The surface this nanobody covers on its target, an acyl-CoA thioester hydrolase from Bacillales, is a patch of loops and strands with helices at its edge. Prolines and valines lie there alongside positively charged side chains. Every effect on binding described here, like every structure, comes from a prediction model and not from a lab experiment.

The target sequence is: MLTQASWFTHPLRVRYQETDQMGVVFHGNYVTWFEIGRTEWIRNAGYSYKEIEANGLLLPVVDLECRYILPARYDDMVIVCTRIGACTPVRVTFESQVRRVGKEEFEAGVFAGSDQLPGELLVEGGTKHVWVNASWQPARLNKVMPELFNLLLTK

The starting nanobody is: DVQLVESGGGLVQPGGSLRLSCAASGDTFGDNIFGWYRQAPGKQRELVATIYNDDDTYYADSVKGRFTISRDNAKNTVYLQMNSLRPEDTAVYYCNAEYFVGGRLIDDYWGQGTLVTVSS

A model of the two together, with the target as the first chain:
Amino acid sequence: MLTQASWFTHPLRVRYQETDQMGVVFHGNYVTWFEIGRTEWIRNAGYSYKEIEANGLLLPVVDLECRYILPARYDDMVIVCTRIGACTPVRVTFESQVRRVGKEEFEAGVFAGSDQLPGELLVEGGTKHVWVNASWQPARLNKVMPELFNLLLTK
Amino acid sequence: DVQLVESGGGLVQPGGSLRLSCAASGDTFGDNIFGWYRQAPGKQRELVATIYNDDDTYYADSVKGRFTISRDNAKNTVYLQMNSLRPEDTAVYYCNAEYFVGGRLIDDYWGQGTLVTVSS
Repeated sequence: MLTQASWFTHPLRVRYQETDQMGVVFHGNYVTWFEIGRTEWIRNAGYSYKEIEANGLLLPVVDLECRYILPARYDDMVIVCTRIGACTPVRVTFESQVRRVGKEEFEAGVFAGSDQLPGELLVEGGTKHVWVNASWQPARLNKVMPELFNLLLTK
Repeated sequence: DVQLVESGGGLVQPGGSLRLSCAASGDTFGDNIFGWYRQAPGKQRELVATIYNDDDTYYADSVKGRFTISRDNAKNTVYLQMNSLRPEDTAVYYCNAEYFVGGRLIDDYWGQGTLVTVSS
């Protein structure tokens, strides 16, 4: 493989309810932001989790890493950055970052195809997932949704 | 808990064949999903082949038709038969085992790797 997966970004303005008594974003909310990033990543690729689930597949998180470097604050302009990591018929890993950006980068909106990210790194990590069927046994994405599997391999 | 030991790597001419072996020890050999990965210098590790609990298989497009993964449950061993080898198959080959309970990846085991060099 001569190319690496590129970043997808989703802008989000930090809401008042996402902050805590210390005046910063509550650490658990970054996990929700990682999920937003993955959801919008797959939608940008032409699918939705609802469509995937209608095909009999679920994608539970089996591992989460989250490293808190700097806090986000109310009304910050951030981008949630998502890209594919490891991908096999049964597993997929997402890499995630949250970065504080300026108005220009924020107003550019959803962006795909970058190997460099603007702004200040606040949080980095990712999630590991397993494809499972309705019986919660590993499912082979290449058998169930081969077009989606091939798409994941090329990102 | 599974331990994996690869063997069978070496130097081979283009068009030649090698068979890699991955001896697995520990409990639950038959419950694991086994795979072979490879990593060429300066490149990311890539999946080559997978064999599932039901002996169904998966192959990367770059090796399909040339490589065959198999296993022998009596010997607790997984094999990768590599035919029609090309210089671009040169890499360190790693055996991998994945153990799942309730749809969750519980453990992910790797061998030490075995070097395959394809050159004249």

Residues are numbered sequentially along each chain, without an antibody numbering scheme. At the start, the binder's CDR2 loop sits against the target's Pro89 and Arg140, while CDR3 reaches across Val90, Arg91 and Trp136. Each variant is built on the baseline, the best design so far, and its mutations carry forward only if it does better.

The Asp54Glu variant is predicted to leave the binder less able to bind. Asp54, in CDR2, forms a salt bridge with the target's Arg140. Glutamate keeps the charge but adds a carbon, and the variant has no reliable docked position, so reach may matter as well as charge.

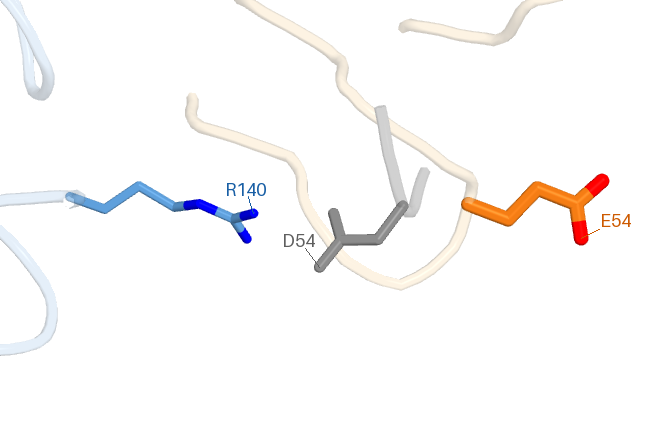
Asp54Glu, laid onto the baseline's pose beside Arg140, with the old side chain in gray, the new one in orange and target residues in blue. In every panel, a dashed line is a polar contact in that particular model; the text counts only contacts that most of the models share.

Modelling Asp56Arg, Gly103Leu and Arg104Gln together suggests poorer binding. Asp56 pairs with the target's Arg140 and Lys143, the backbone of Gly103 hydrogen-bonds to that of its Trp136, and Arg104 rests on its Val62. The variant cannot be placed with confidence. An arginine facing two positive charges is a plausible culprit, but the effects can't be separated.

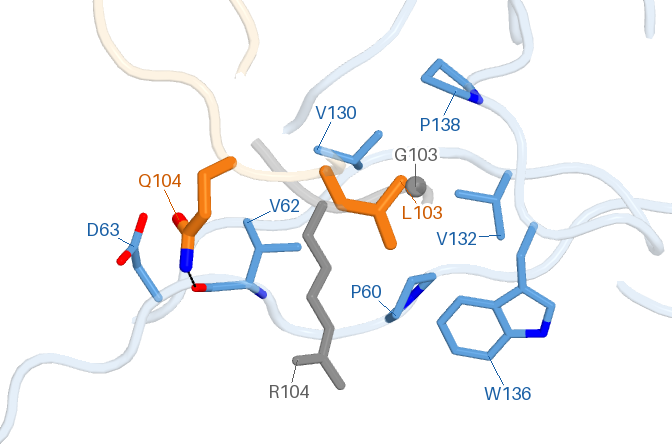
Gly103Leu and Arg104Gln, with target residues including Val62 and Trp136.

For Gly102Phe, the computed verdict is a less stable complex. This CDR3 glycine only grazes the target's Trp136, and a ring in its place leaves the docking uncertain. The loop may need glycine's flexibility or small size.

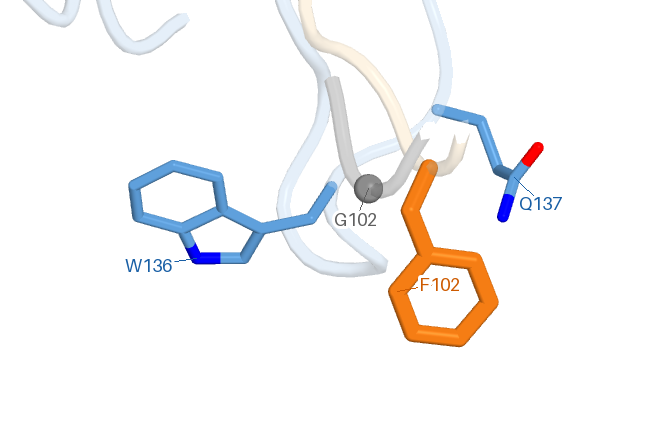
Gly102Phe near the target's Trp136 and Gln137.

With Tyr52Asn, predicted affinity falls. The CDR2 tyrosine lies against the target's Pro89, Val90 and Arg140. Asparagine is small and polar, probably a poor substitute for that broad ring, and no dependable pose emerges.

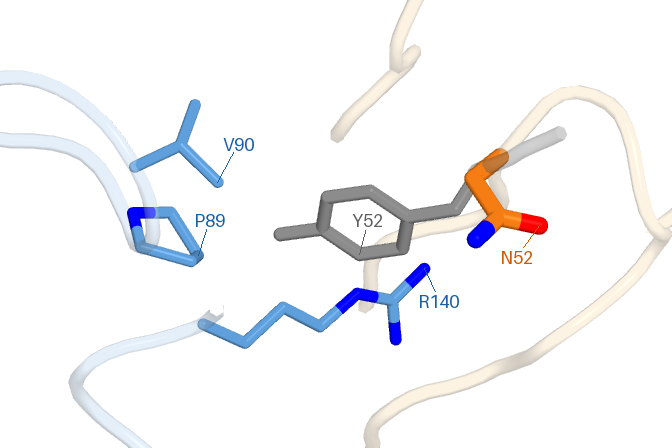
Tyr52Asn with the target's Pro89, Val90 and Arg140.

Ile33Asn gives a binder expected to hold more tightly than the baseline. Neither side chain at this CDR1 position touches the target consistently. Elsewhere, Tyr52 stops packing against the target's Val90, and Glu98 against its Arg91, so the contacts don't explain the gain. Asn33 joins the baseline.

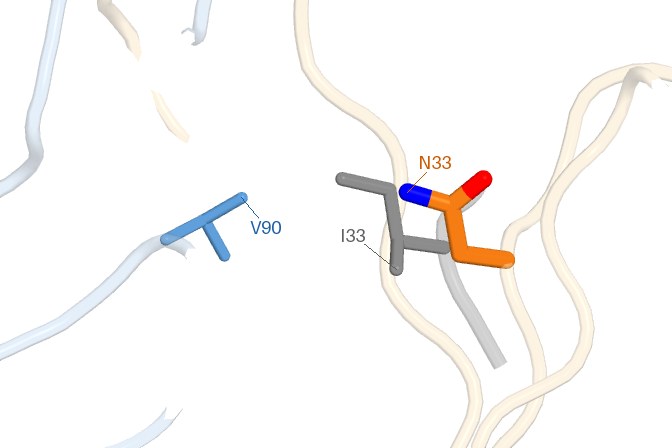
Ile33Asn and the target's Val90.

Combining Asp54Ser, Leu105Val and Asp108Thr is predicted to leave the binder far less able to bind. Asp54 pairs with the target's Arg140, while in CDR3 Leu105 leans on its Arg91 and Asp108 forms a salt bridge with the same arginine. No convincing pose remains. Removing two acids from a basic surface is a likely cause, though the shorter valine may contribute.

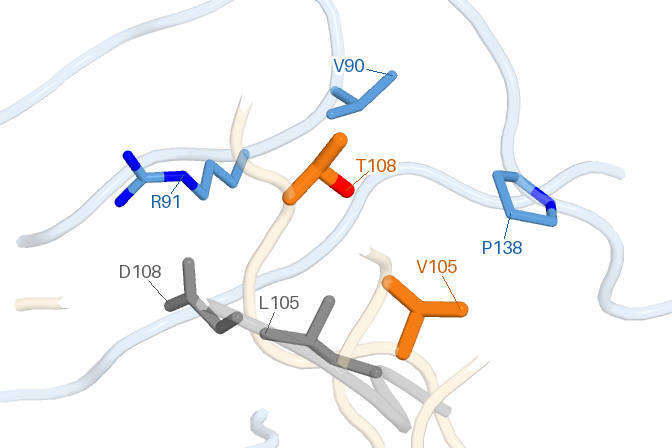
Leu105Val and Asp108Thr with the target's Val90, Arg91 and Pro138.

Modelling Asp108Asn alone suggests much poorer binding. Asparagine has nearly the shape of aspartate but cannot form its salt bridge with the target's Arg91, and the binder's placement becomes unreliable. So close a substitution points to the charge itself as what matters.

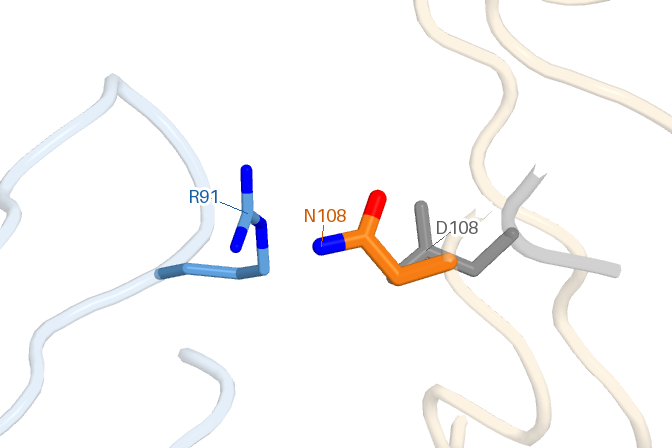
Asp108Asn beside the target's Arg91.

Asp54Phe is computed to be strongly destabilizing for binding. A bulky, neutral ring replaces the acid that pairs with the target's Arg140, and the model finds no trustworthy arrangement. Together with the glutamate result, this suggests a preference for a short, negative side chain.

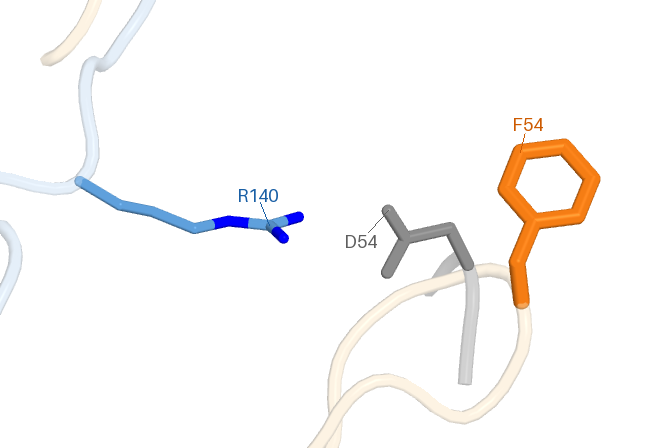
Asp54Phe, laid onto the baseline's pose next to the target's Arg140.

With Tyr52Asn, Gly103Tyr and Leu105Phe, predicted affinity drops sharply. In the baseline these positions meet the target's Arg140, the backbone of its Trp136, and its Arg91, respectively. The variant has no settled pose. Tyr52Asn was already unfavorable alone, so it is unclear what the new CDR3 rings contribute.

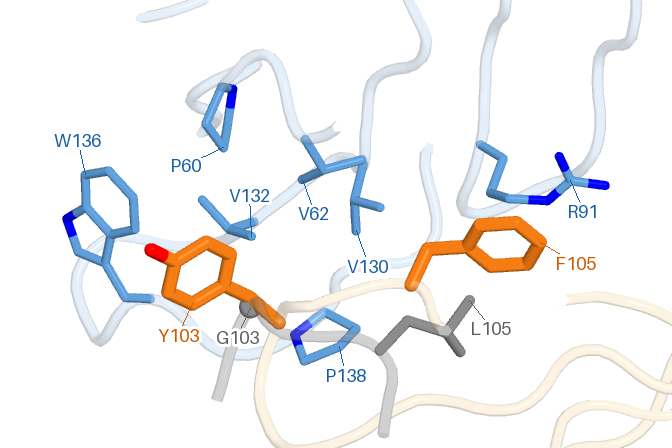
Gly103Tyr and Leu105Phe among target residues including Val62, Arg91 and Trp136.

Tyr52Phe, Asn53Thr and Phe100Ile together give a binder modelled as tighter than the baseline. Phe52 keeps the ring against the target's Arg140 and also packs on its Pro89. Thr53 gives up asparagine's faint touch on Arg140. In CDR3, Ile100 covers the same hydrophobic patch that phenylalanine did, the target's Val90, Val130 and Pro138.

The backbone hydrogen bond from Gly103 to the target's Trp136 disappears, so it seems dispensable here. Better nonpolar packing could explain the gain, but no single mutation can take the credit. All three enter the baseline.

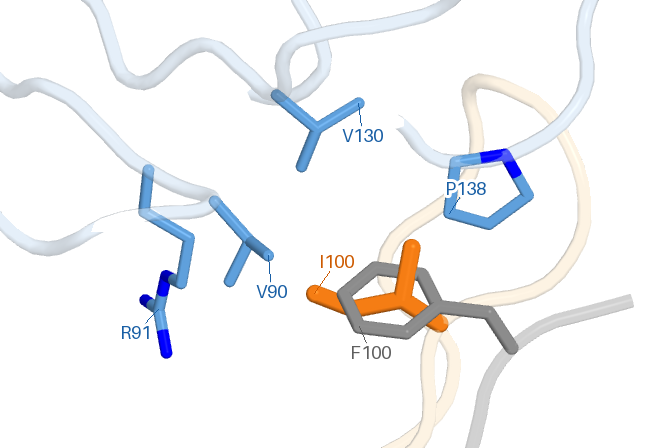
Phe100Ile with the target's Val90, Arg91, Val130 and Pro138.

The variant carrying Phe52Tyr, Asp54Glu and Tyr58Phe is expected to bind less well. Glu54 does form the salt bridge with the target's Arg140 here, and Phe58, in CDR2, keeps tyrosine's contacts with its Pro89 and Phe149. However, Tyr52 touches Arg140 without Pro89, and Ile100 loses the target's Val90. Thinner packing may be responsible, though Asp54Glu was also unfavorable by itself.

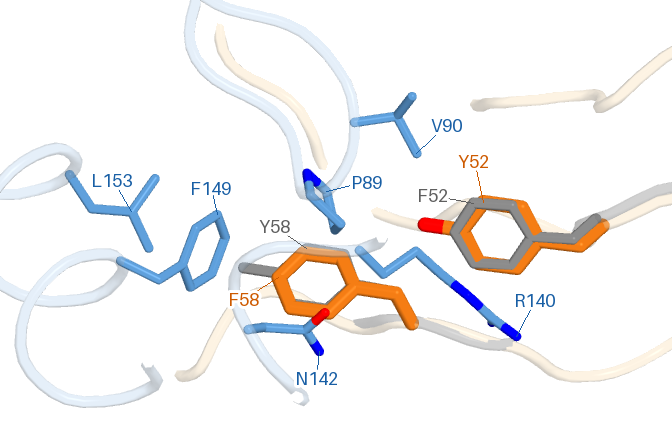
Tyr58Phe and Phe52Tyr with target residues including Pro89, Arg140 and Phe149.

Modelling Phe52Trp suggests essentially unchanged binding. Tryptophan lies against the target's Pro89 and Arg140 just as phenylalanine does. There seems to be room for a larger ring but no reward for it, and the baseline keeps Phe52.

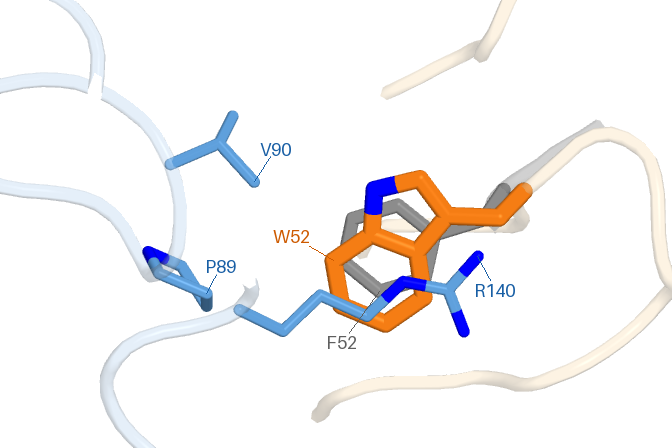
Phe52Trp with the target's Pro89, Val90 and Arg140.

For Tyr58Trp, the computed verdict is a much less stable complex. Tryptophan retains tyrosine's contacts with the target's Pro89 and Phe149 and adds Asn142 and Leu153, both in helices. Touching more of the target doesn't guarantee a better fit, and the double ring may crowd this edge of the site.

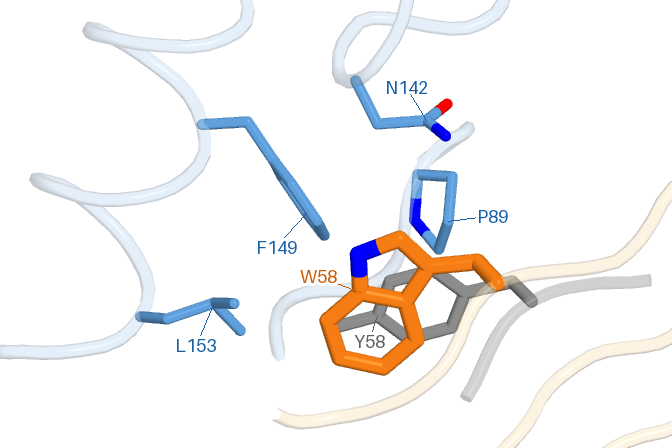
Tyr58Trp among the target's Pro89, Asn142, Phe149 and Leu153.

With Phe52Asp, predicted affinity falls steeply. An acid near the target's Arg140 might look attractive, but it replaces the ring that covers both that arginine and Pro89, and the docking becomes uncertain. Charge apparently cannot stand in for packing at this position.

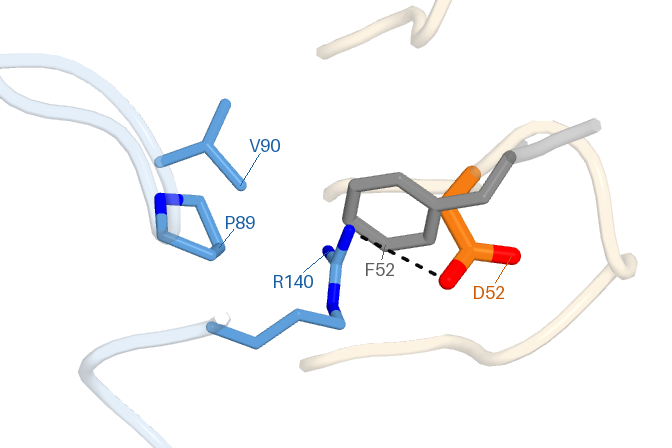
Phe52Asp with the target's Pro89, Val90 and Arg140.

Ile100Leu yields a binder predicted to be about as tight as the baseline. Leucine keeps the contact with the target's Val90 but lacks those with Val130 and Pro138. The position seems forgiving of how a hydrophobic side chain is shaped. With nothing gained, Ile100 stays.

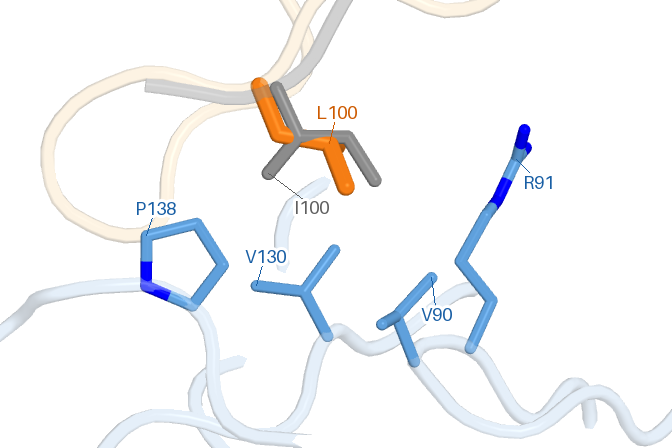
Ile100Leu with the target's Val90, Arg91, Val130 and Pro138.

The Phe52Leu variant is expected to be far less able to bind. Leucine is hydrophobic too, yet swapping it for the ring against the target's Pro89 and Arg140 leaves no credible pose. Since tyrosine, phenylalanine and tryptophan all sit here while asparagine, aspartate and leucine don't, the likely requirement is a flat aromatic face, which can stack on both proline and arginine.

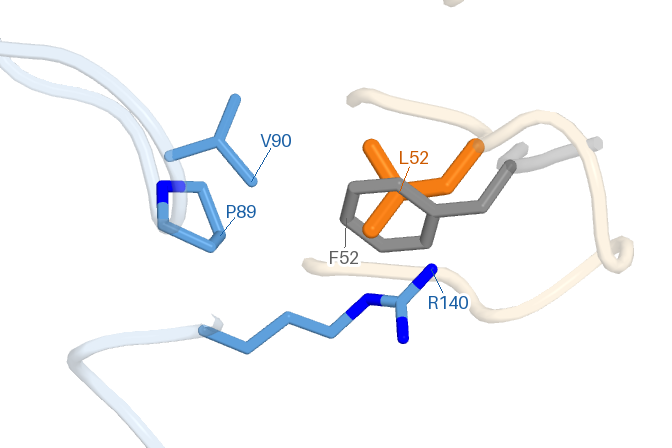
Phe52Leu with the target's Pro89, Val90 and Arg140.

Modelling Val101Ala suggests better binding. Neither valine nor alanine makes a lasting contact with the target from this CDR3 position, so the contacts offer no explanation, although an effect on loop shape is possible. Ala101 is kept.

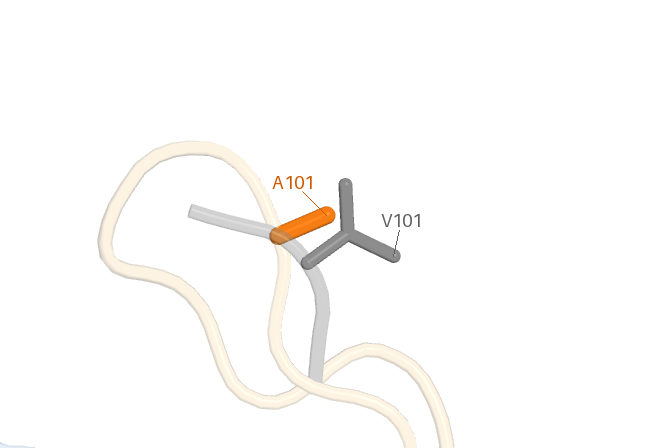
Val101Ala, with no target residue close enough to be drawn.

The best design therefore carries Ile33Asn, Tyr52Phe, Asn53Thr, Phe100Ile and Val101Ala. It is predicted to bind far better than the starting nanobody, with moderate confidence in the modelled interface.

Its sequence is: DVQLVESGGGLVQPGGSLRLSCAASGDTFGDNNFGWYRQAPGKQRELVATIFTDDDTYYADSVKGRFTISRDNAKNTVYLQMNSLRPEDTAVYYCNAEYIAGGRLIDDYWGQGTLVTVSS

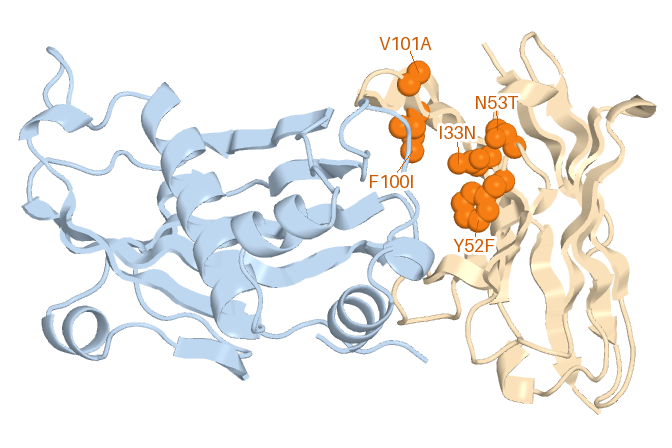
The final complex, with the target in pale blue, the binder in pale orange and the side chains that differ from the start as orange spheres.

Against this target, the predictions favor acids facing its basic residues, with nonpolar packing between them. On the binder, that means Asp54 for the target's Arg140 and Asp108 for its Arg91. Asp56 also pairs with Arg140 and Lys143, and Glu98 with Arg91, although neither was changed in isolation.

For packing, they favor an aromatic ring at binder position 52, phenylalanine or tryptophan, over the target's Pro89 and Arg140, and tyrosine at 58 against its Pro89 and Phe149. Position 100 takes isoleucine or leucine by the target's Val90, while Leu105 covers its Val62 and Arg91. Away from direct contact, Asn33 and Ala101 are preferred, for reasons that remain unclear.

The changes the predictions argue against are neutralizing Asp108, lengthening or neutralizing Asp54, giving up the ring at 52, enlarging Tyr58 to tryptophan, and putting a bulky side chain in place of Gly102.